Researcher: The target is a DUF3168 domain-containing protein from an unclassified tailed phage of the Caudoviricetes.

Its sequence: MTDVIIVIQNAMAADSGILGLMGGEDRIYPIQAPDAPDYPYVVLTRISGMEETDFEGDTGTEEARVQIDCYALGYADMVELKDAVRDFMVQRPPPGPPCVIDMARCINDRDLANPGTERAGPRIRRRLLEFSVWTRRR

The starting nanobody: QVQLVETGGGLVQAGGSLRLSCATSGFDIWYAIGGWYRQAPGKERELVASIDLFGDTYYADSVKGRFTISRDNAKNTISLEMNSLKPDDTAVYYCNIRDGGLDGEDNWGQGTQVTVSS

Predicted starting complex, target first:
């Protein structure tokens, strides 16, 4: 089964609204952004995951906890990106192989201080979203 | 190996219609942005229309209201319905697929000629 982070990354990169907020670039990074990233960008982290079927009824269903951090140079830009990301996660994309995001529910939505905010540079805004995500293989 | 094949081009009189189709293989388009570009002789290639995984569309100003892009994920196709064609629409039309899982690189077809006569 394709990893949920890879599924989300691929699908998010195909959302023209999110790409537009990122200057048309795929700035969606598993685990960690590159050094000196362009803003805004998103970081995807799998916090935990449990396959519902261990086996038995092999429904192909899995629940995972996913953290998505939205980074931007201004608070308004961060909120715009965060709203687009949350809407993307809760709006179900069409089913597709090998894995389908069946549903996602936002569990947490909070501002975080970005470690590395420097006194000489612009203030980087970080918003943490956490989702419970269900995926199903067709 | 991703392959894109455009079909549906040809010669048509002004005011007429054509439907372009882009068949993809080696890749599922479920999580991709599809687009149509065109290039007239002596001009730069320009984006005509695009469609994302949710079906949200973009159209160049020169084709709004006349062209409709659509996708059929089950058939792995992206289509462009072109109505009210004008001689200025004469160009080679290229299908483009962008997929985040292929390192973000664009994939292009070989092009199909559309010629609109007066």

What site does the nanobody occupy?

Modeller: It covers a helical stretch around target N10 to S16 and a proline-rich loop around P93 to P97. All structures and mutation effects here come from computer prediction, not measurement. Numbering is sequential along each chain rather than by an antibody scheme.

In the binder's CDR1, W30 lies against the loop, while Y31 and I33 meet the helix. CDR2 contributes D52, L53 and F54, and in CDR3, R98 hydrogen-bonds to the backbone of target G24.

Researcher: The first round mutates the binder with D28S in CDR1 and G101F in CDR3. D28 grazes target P97, and G101 grazes N10. What happens?

Modeller: The pair is predicted to strengthen binding and becomes the current lead. F101 rests against target N10, while S28 has no lasting contact. Binder Y31 leaves N10 and gains a hydrogen bond to the target's G96 backbone. The added ring may cover more surface, but neither mutation can take sole credit.

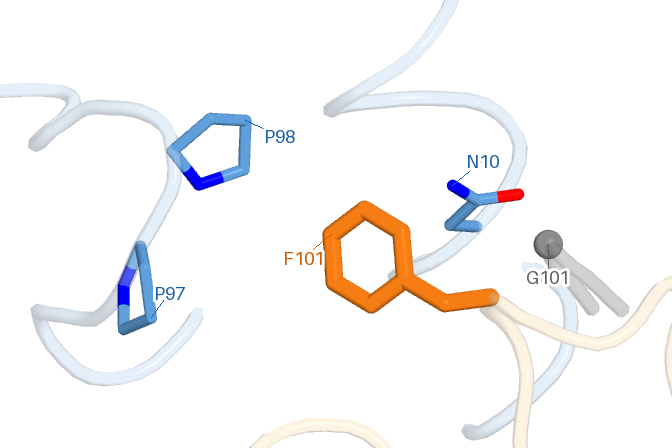
G101F near target N10, P97 and P98, with the old residue gray, the new one orange and target residues blue. The close-ups each come from a single predicted structure, whose polar contacts are dashed; the discussion ignores those that don't recur across predictions.

Researcher: What about G100L with D103T, both in CDR3? G100 only brushes target N10, and D103 has no consistent partner.

Modeller: The predicted effect is strongly negative, so the current lead stays. The variant has no reliable placement on the target, leaving no new contacts to interpret. Leucine might crowd the helix, or losing the aspartate might reshape CDR3.

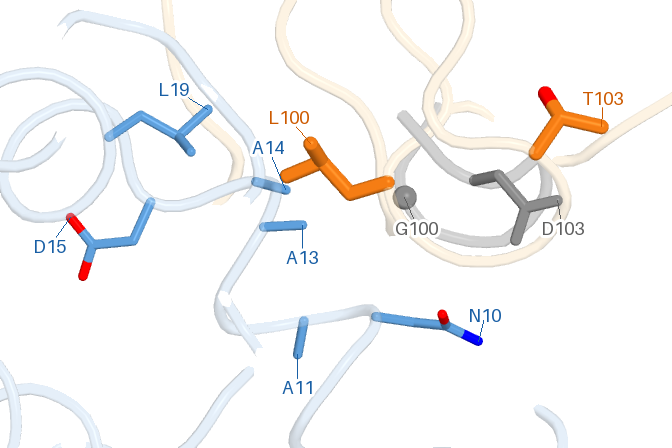
G100L and D103T laid onto the earlier pose, near target N10, A13 and A14.

Researcher: In CDR2, L53 touches target A11, A14, D15, P93 and P94, and shares a backbone hydrogen bond with A14. How does L53A fare?

Modeller: It is computed to be favorable and is carried forward. Alanine keeps the backbone bond and touches target A14 and P95. Binder Y31 gains contact with N10, P94 and P95, while binder F54 loses Q91, P93 and P94. The smaller side chain probably lets the target's loop settle closer to CDR1.

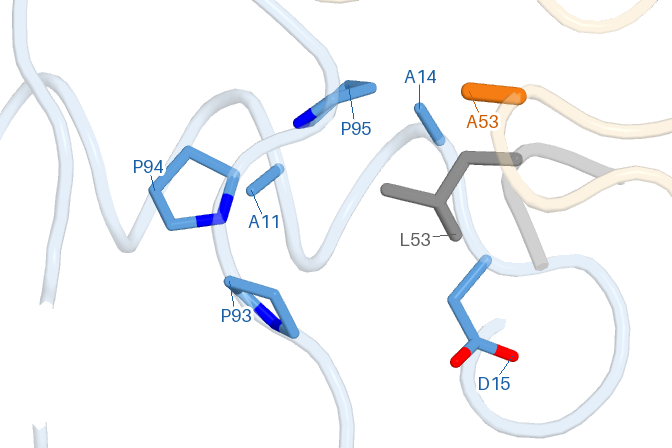
L53A among target A11, A14, D15 and P93 to P95.

Researcher: Neighboring D52 sits against target S16 and hydrogen-bonds to it, backbone included, but lies near the like-charged D15. What does D52F do?

Modeller: It is predicted to weaken binding greatly and is dropped. No dependable complex emerges. Phenylalanine removes the charge repulsion, but losing the side chain's hydrogen bonds and adding bulk likely cost more.

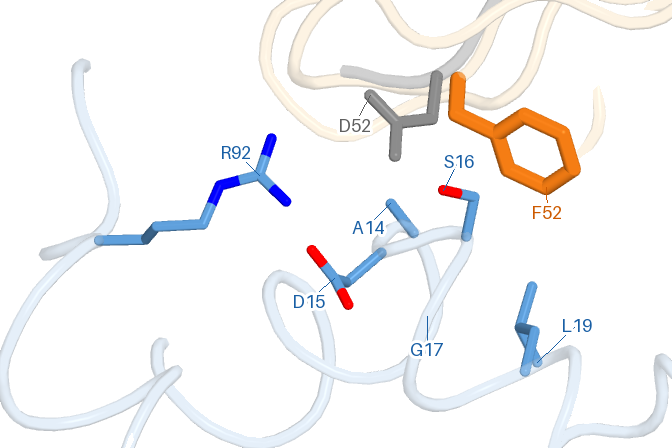
D52F beside target D15, S16 and G17.

Researcher: Next come Y31L and R98H. Y31 touches target N10, A11 and P94 through P97, hydrogen-bonding to the G96 and P97 backbone. R98 bonds to the backbone of target G24.

Modeller: Together they are predicted to be very harmful, and neither is kept. The binder's position becomes uncertain. Leucine lacks tyrosine's ring and hydroxyl, and histidine lacks arginine's reach, so either could be responsible.

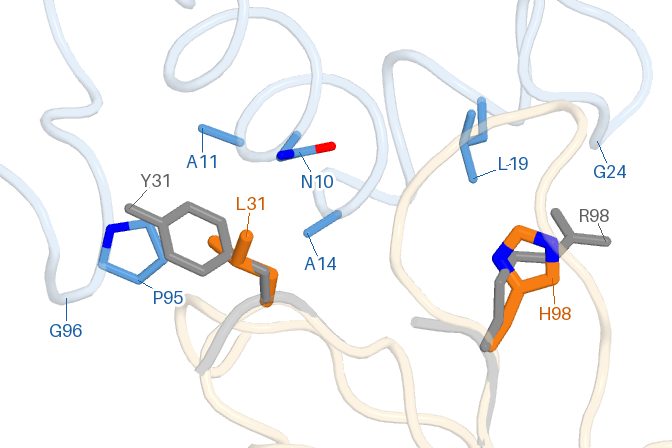
Y31L and R98H overlaid on the earlier pose, with target N10, A11, G24 and G96.

Researcher: And Y31F with F101H? Y31 spans the target's helix and loop as before, and F101 leans on target N10.

Modeller: That is computed to be highly unfavorable, leaving the current lead unchanged. There is no trustworthy arrangement to inspect. Removing the tyrosine hydroxyl plausibly breaks the bonds to the loop, although the more polar histidine may also contribute.

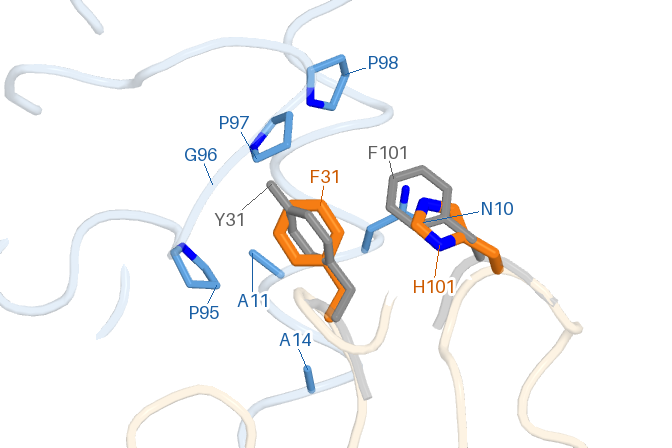
Y31F and F101H near target N10, A11 and P95 to P98.

Researcher: Suppose D52S is paired with R98F, changing the residues that hydrogen-bond to target S16 and G24, respectively?

Modeller: The predicted effect is sharply negative, and both are discarded. The docking is unresolved. Serine can hydrogen-bond but may be too short to replace aspartate, and a phenylalanine ring cannot supply arginine's bond. This round cannot separate the two.

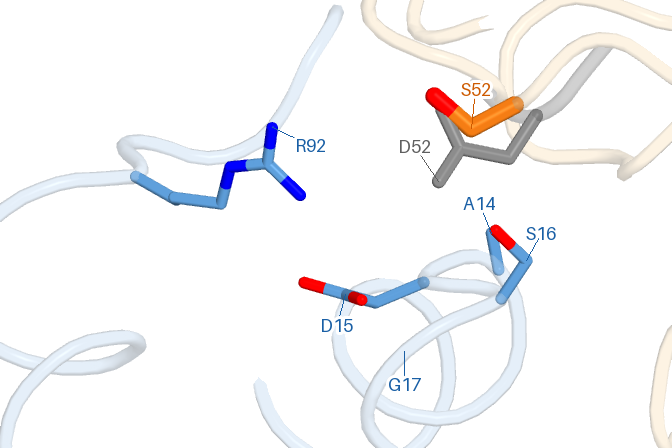
D52S superimposed on the earlier pose, beside target D15, S16 and R92.

Researcher: What about Y31W alone, replacing the tyrosine that bonds to target G96 and P97?

Modeller: It is predicted to weaken binding severely, so tyrosine stays. New contacts cannot be assigned with confidence. An aromatic ring is apparently not enough: tryptophan is larger and lacks the hydroxyl, which may make it a poor fit between helix and loop.

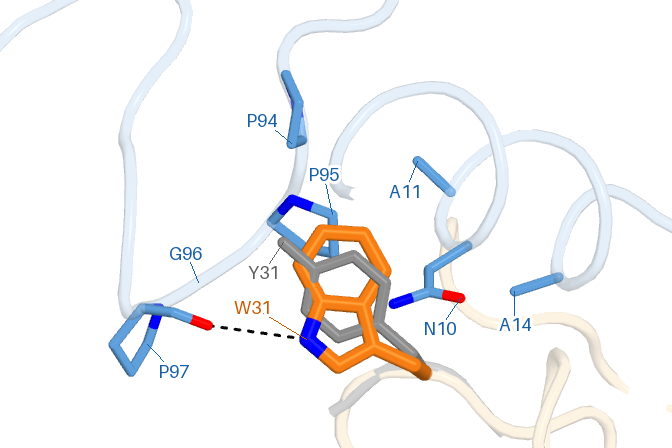
Y31W with target N10, A11 and P94 to P97.

Researcher: Another round combines W30Y and F101L. W30 lies along target P95, G96 and P97, and F101 touches N10.

Modeller: This is computed to be very unfavorable and is not adopted. No convincing binding mode is found. Prolines stack well on broad aromatic faces, so shrinking W30 could matter, but so could losing the ring at binder position 101.

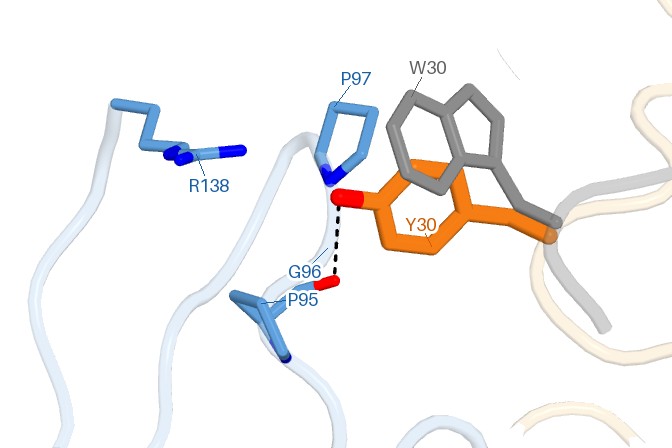
W30Y near target P95, G96, P97 and R138.

Researcher: D99 in CDR3 has no regular contact with the target. What is the result of D99E?

Modeller: It is predicted to be helpful and joins the current lead. Glutamate keeps the charge and adds one methylene, yet it also finds no stable target partner. The contacts do not explain the gain.

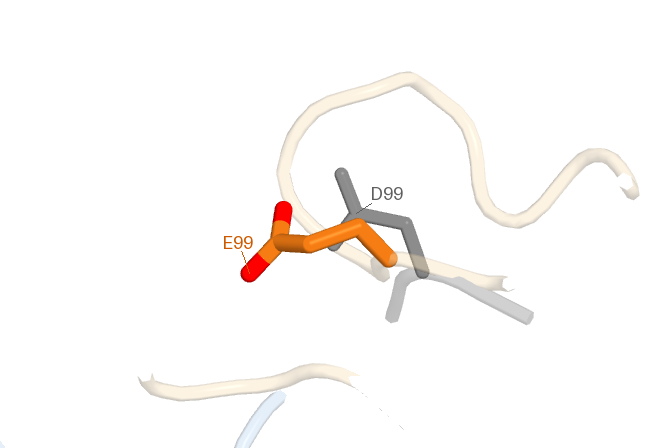
D99E, with no target residue close enough to be drawn.

Researcher: How about W30T with A32W in CDR1? W30 covers target P95 to P97, and A32 just reaches A14.

Modeller: The pair is predicted to be highly harmful, so the current lead stands. The complex is too uncertain to read. Threonine gives up the broad face against the prolines, and tryptophan may not fit where alanine sits. Either could account for the loss.

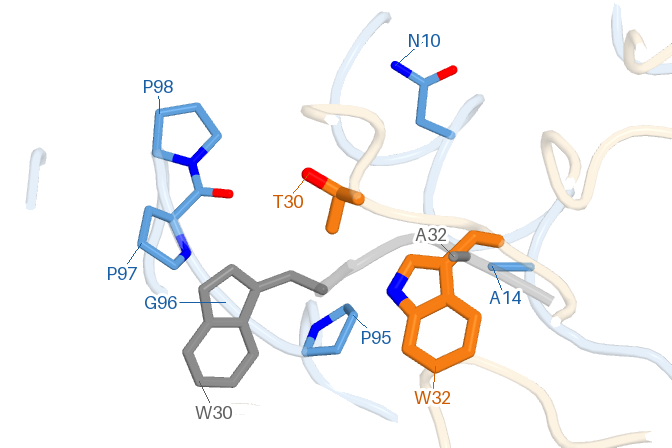
W30T and A32W laid onto the earlier pose, near target A14 and P95 to P98.

Researcher: What if F101, resting on target N10, changes by itself through F101R?

Modeller: The predicted effect is negative, though less drastic, and F101 is retained. Arginine still touches target N10 and adds a hydrogen bond to Q9, but binder A53 loses contact with P95. An extra polar bond seemingly does not make up for the ring and the lost packing.

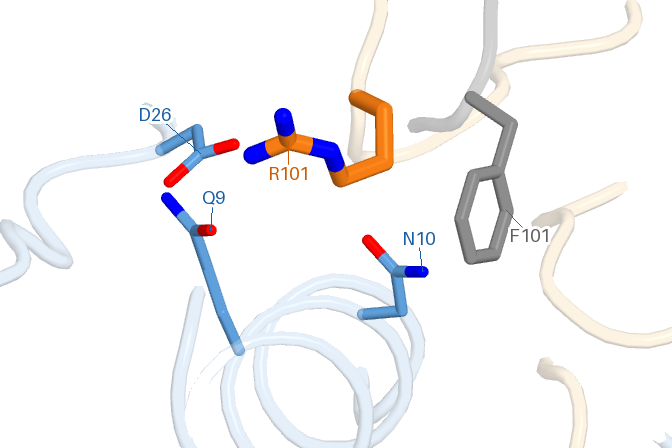
F101R with the old binder laid onto the new pose, near target Q9, N10 and D26.

Researcher: Now take S28D with G100S. S28 has no persistent contact, and G100 skims target N10.

Modeller: They are predicted to strengthen binding, and both are kept. S100 sits against N10, while the restored D28 has no steady partner. A small polar side chain may suit this spot beside asparagine better than the leucine tried earlier, but both rounds include a second mutation.

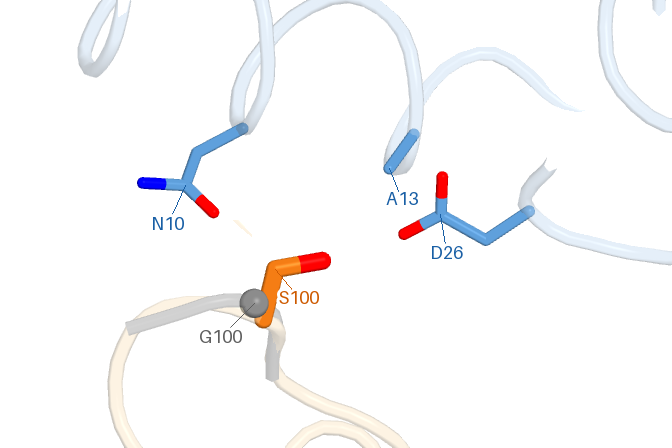
G100S near target N10, A13 and D26.

Researcher: What about D52G and D56S in CDR2? Both aspartates lie near the negative target D15. D52 bonds to S16, and D56 forms a salt bridge with target R92.

Modeller: The combination is computed to be strongly unfavorable and is set aside. The binder cannot be placed reliably. Any relief from repulsion is probably outweighed by lost polar bonds or by glycine loosening the loop.

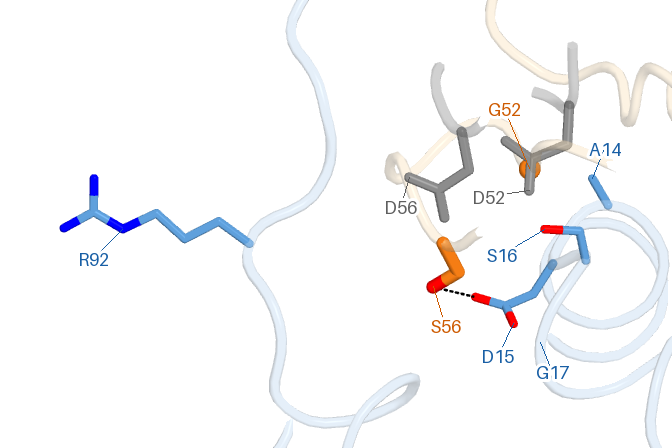
D52G and D56S beside target D15, S16 and R92.

Researcher: Binder F54 nestles among target A11, A14, D15, F88, R92 and P95. How does F54R do?

Modeller: It is predicted to weaken binding markedly, so phenylalanine remains. No clear geometry results. Although target D15 offers an opposite charge, this pocket is largely nonpolar and includes the positive R92, so it likely accommodates arginine poorly.

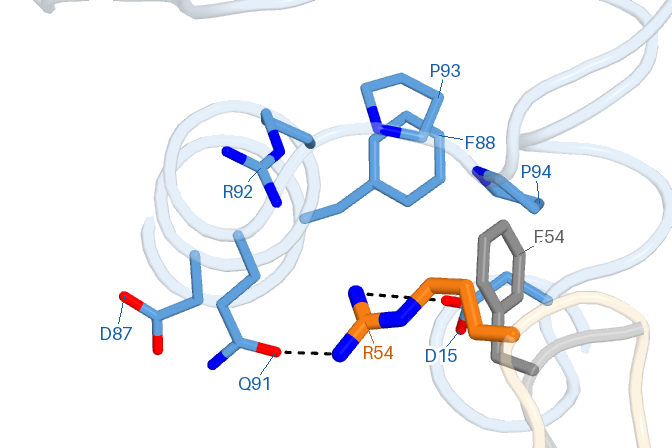
F54R with target D15, F88 and Q91 to P94.

Researcher: And D52H alone, at the aspartate that bonds to target S16 next to D15?

Modeller: The predicted effect is strongly negative, and the current lead is unchanged. Its placement is again unreliable. Histidine can hydrogen-bond, but presumably cannot reproduce the geometry of the compact carboxylate.

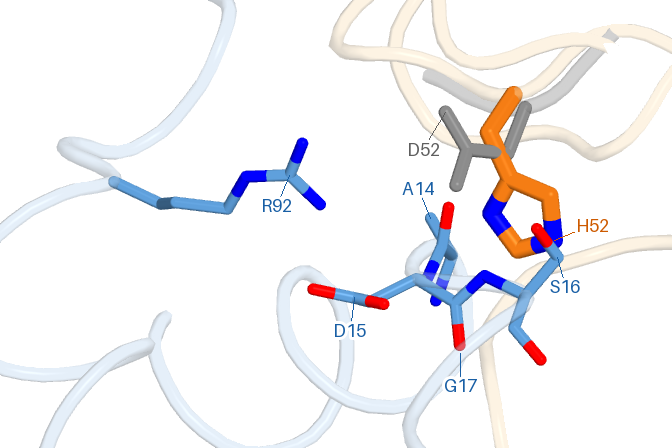
D52H overlaid on the earlier pose, near target D15, S16 and G17.

Researcher: Which design is best overall?

Modeller: The one carrying L53A, D99E, G100S and G101F, with position 28 back to aspartate. It is predicted to bind much more strongly than the start, and its modelled interface is moderately confident.

Its sequence: QVQLVETGGGLVQAGGSLRLSCATSGFDIWYAIGGWYRQAPGKERELVASIDAFGDTYYADSVKGRFTISRDNAKNTISLEMNSLKPDDTAVYYCNIRESFLDGEDNWGQGTQVTVSS

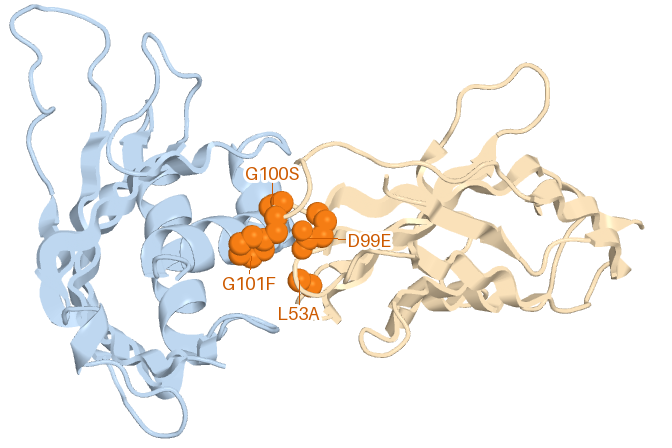
The whole final complex, with the target pale blue, the binder pale orange and side chains that differ from the start as orange spheres.

Researcher: So what does this target want from a binder?

Modeller: The predictions favor aromatic residues against its proline-rich loop: binder W30 as a broad face, Y31 bridging helix and loop with hydrogen bonds to the target backbone, and F54 in the pocket by target F88. They favor binder D52 facing target S16 despite the nearby negative charge, and a small residue at binder position 53.

More tentatively, since the evidence is mostly from paired mutations, they favor binder D56 opposite target R92, and S100 and F101 over target N10. Binder E99 is preferred without an evident contact.

They argue against a larger ring at binder position 31, arginine at 54 or 101, and giving up D52's hydrogen bonds to remove its charge.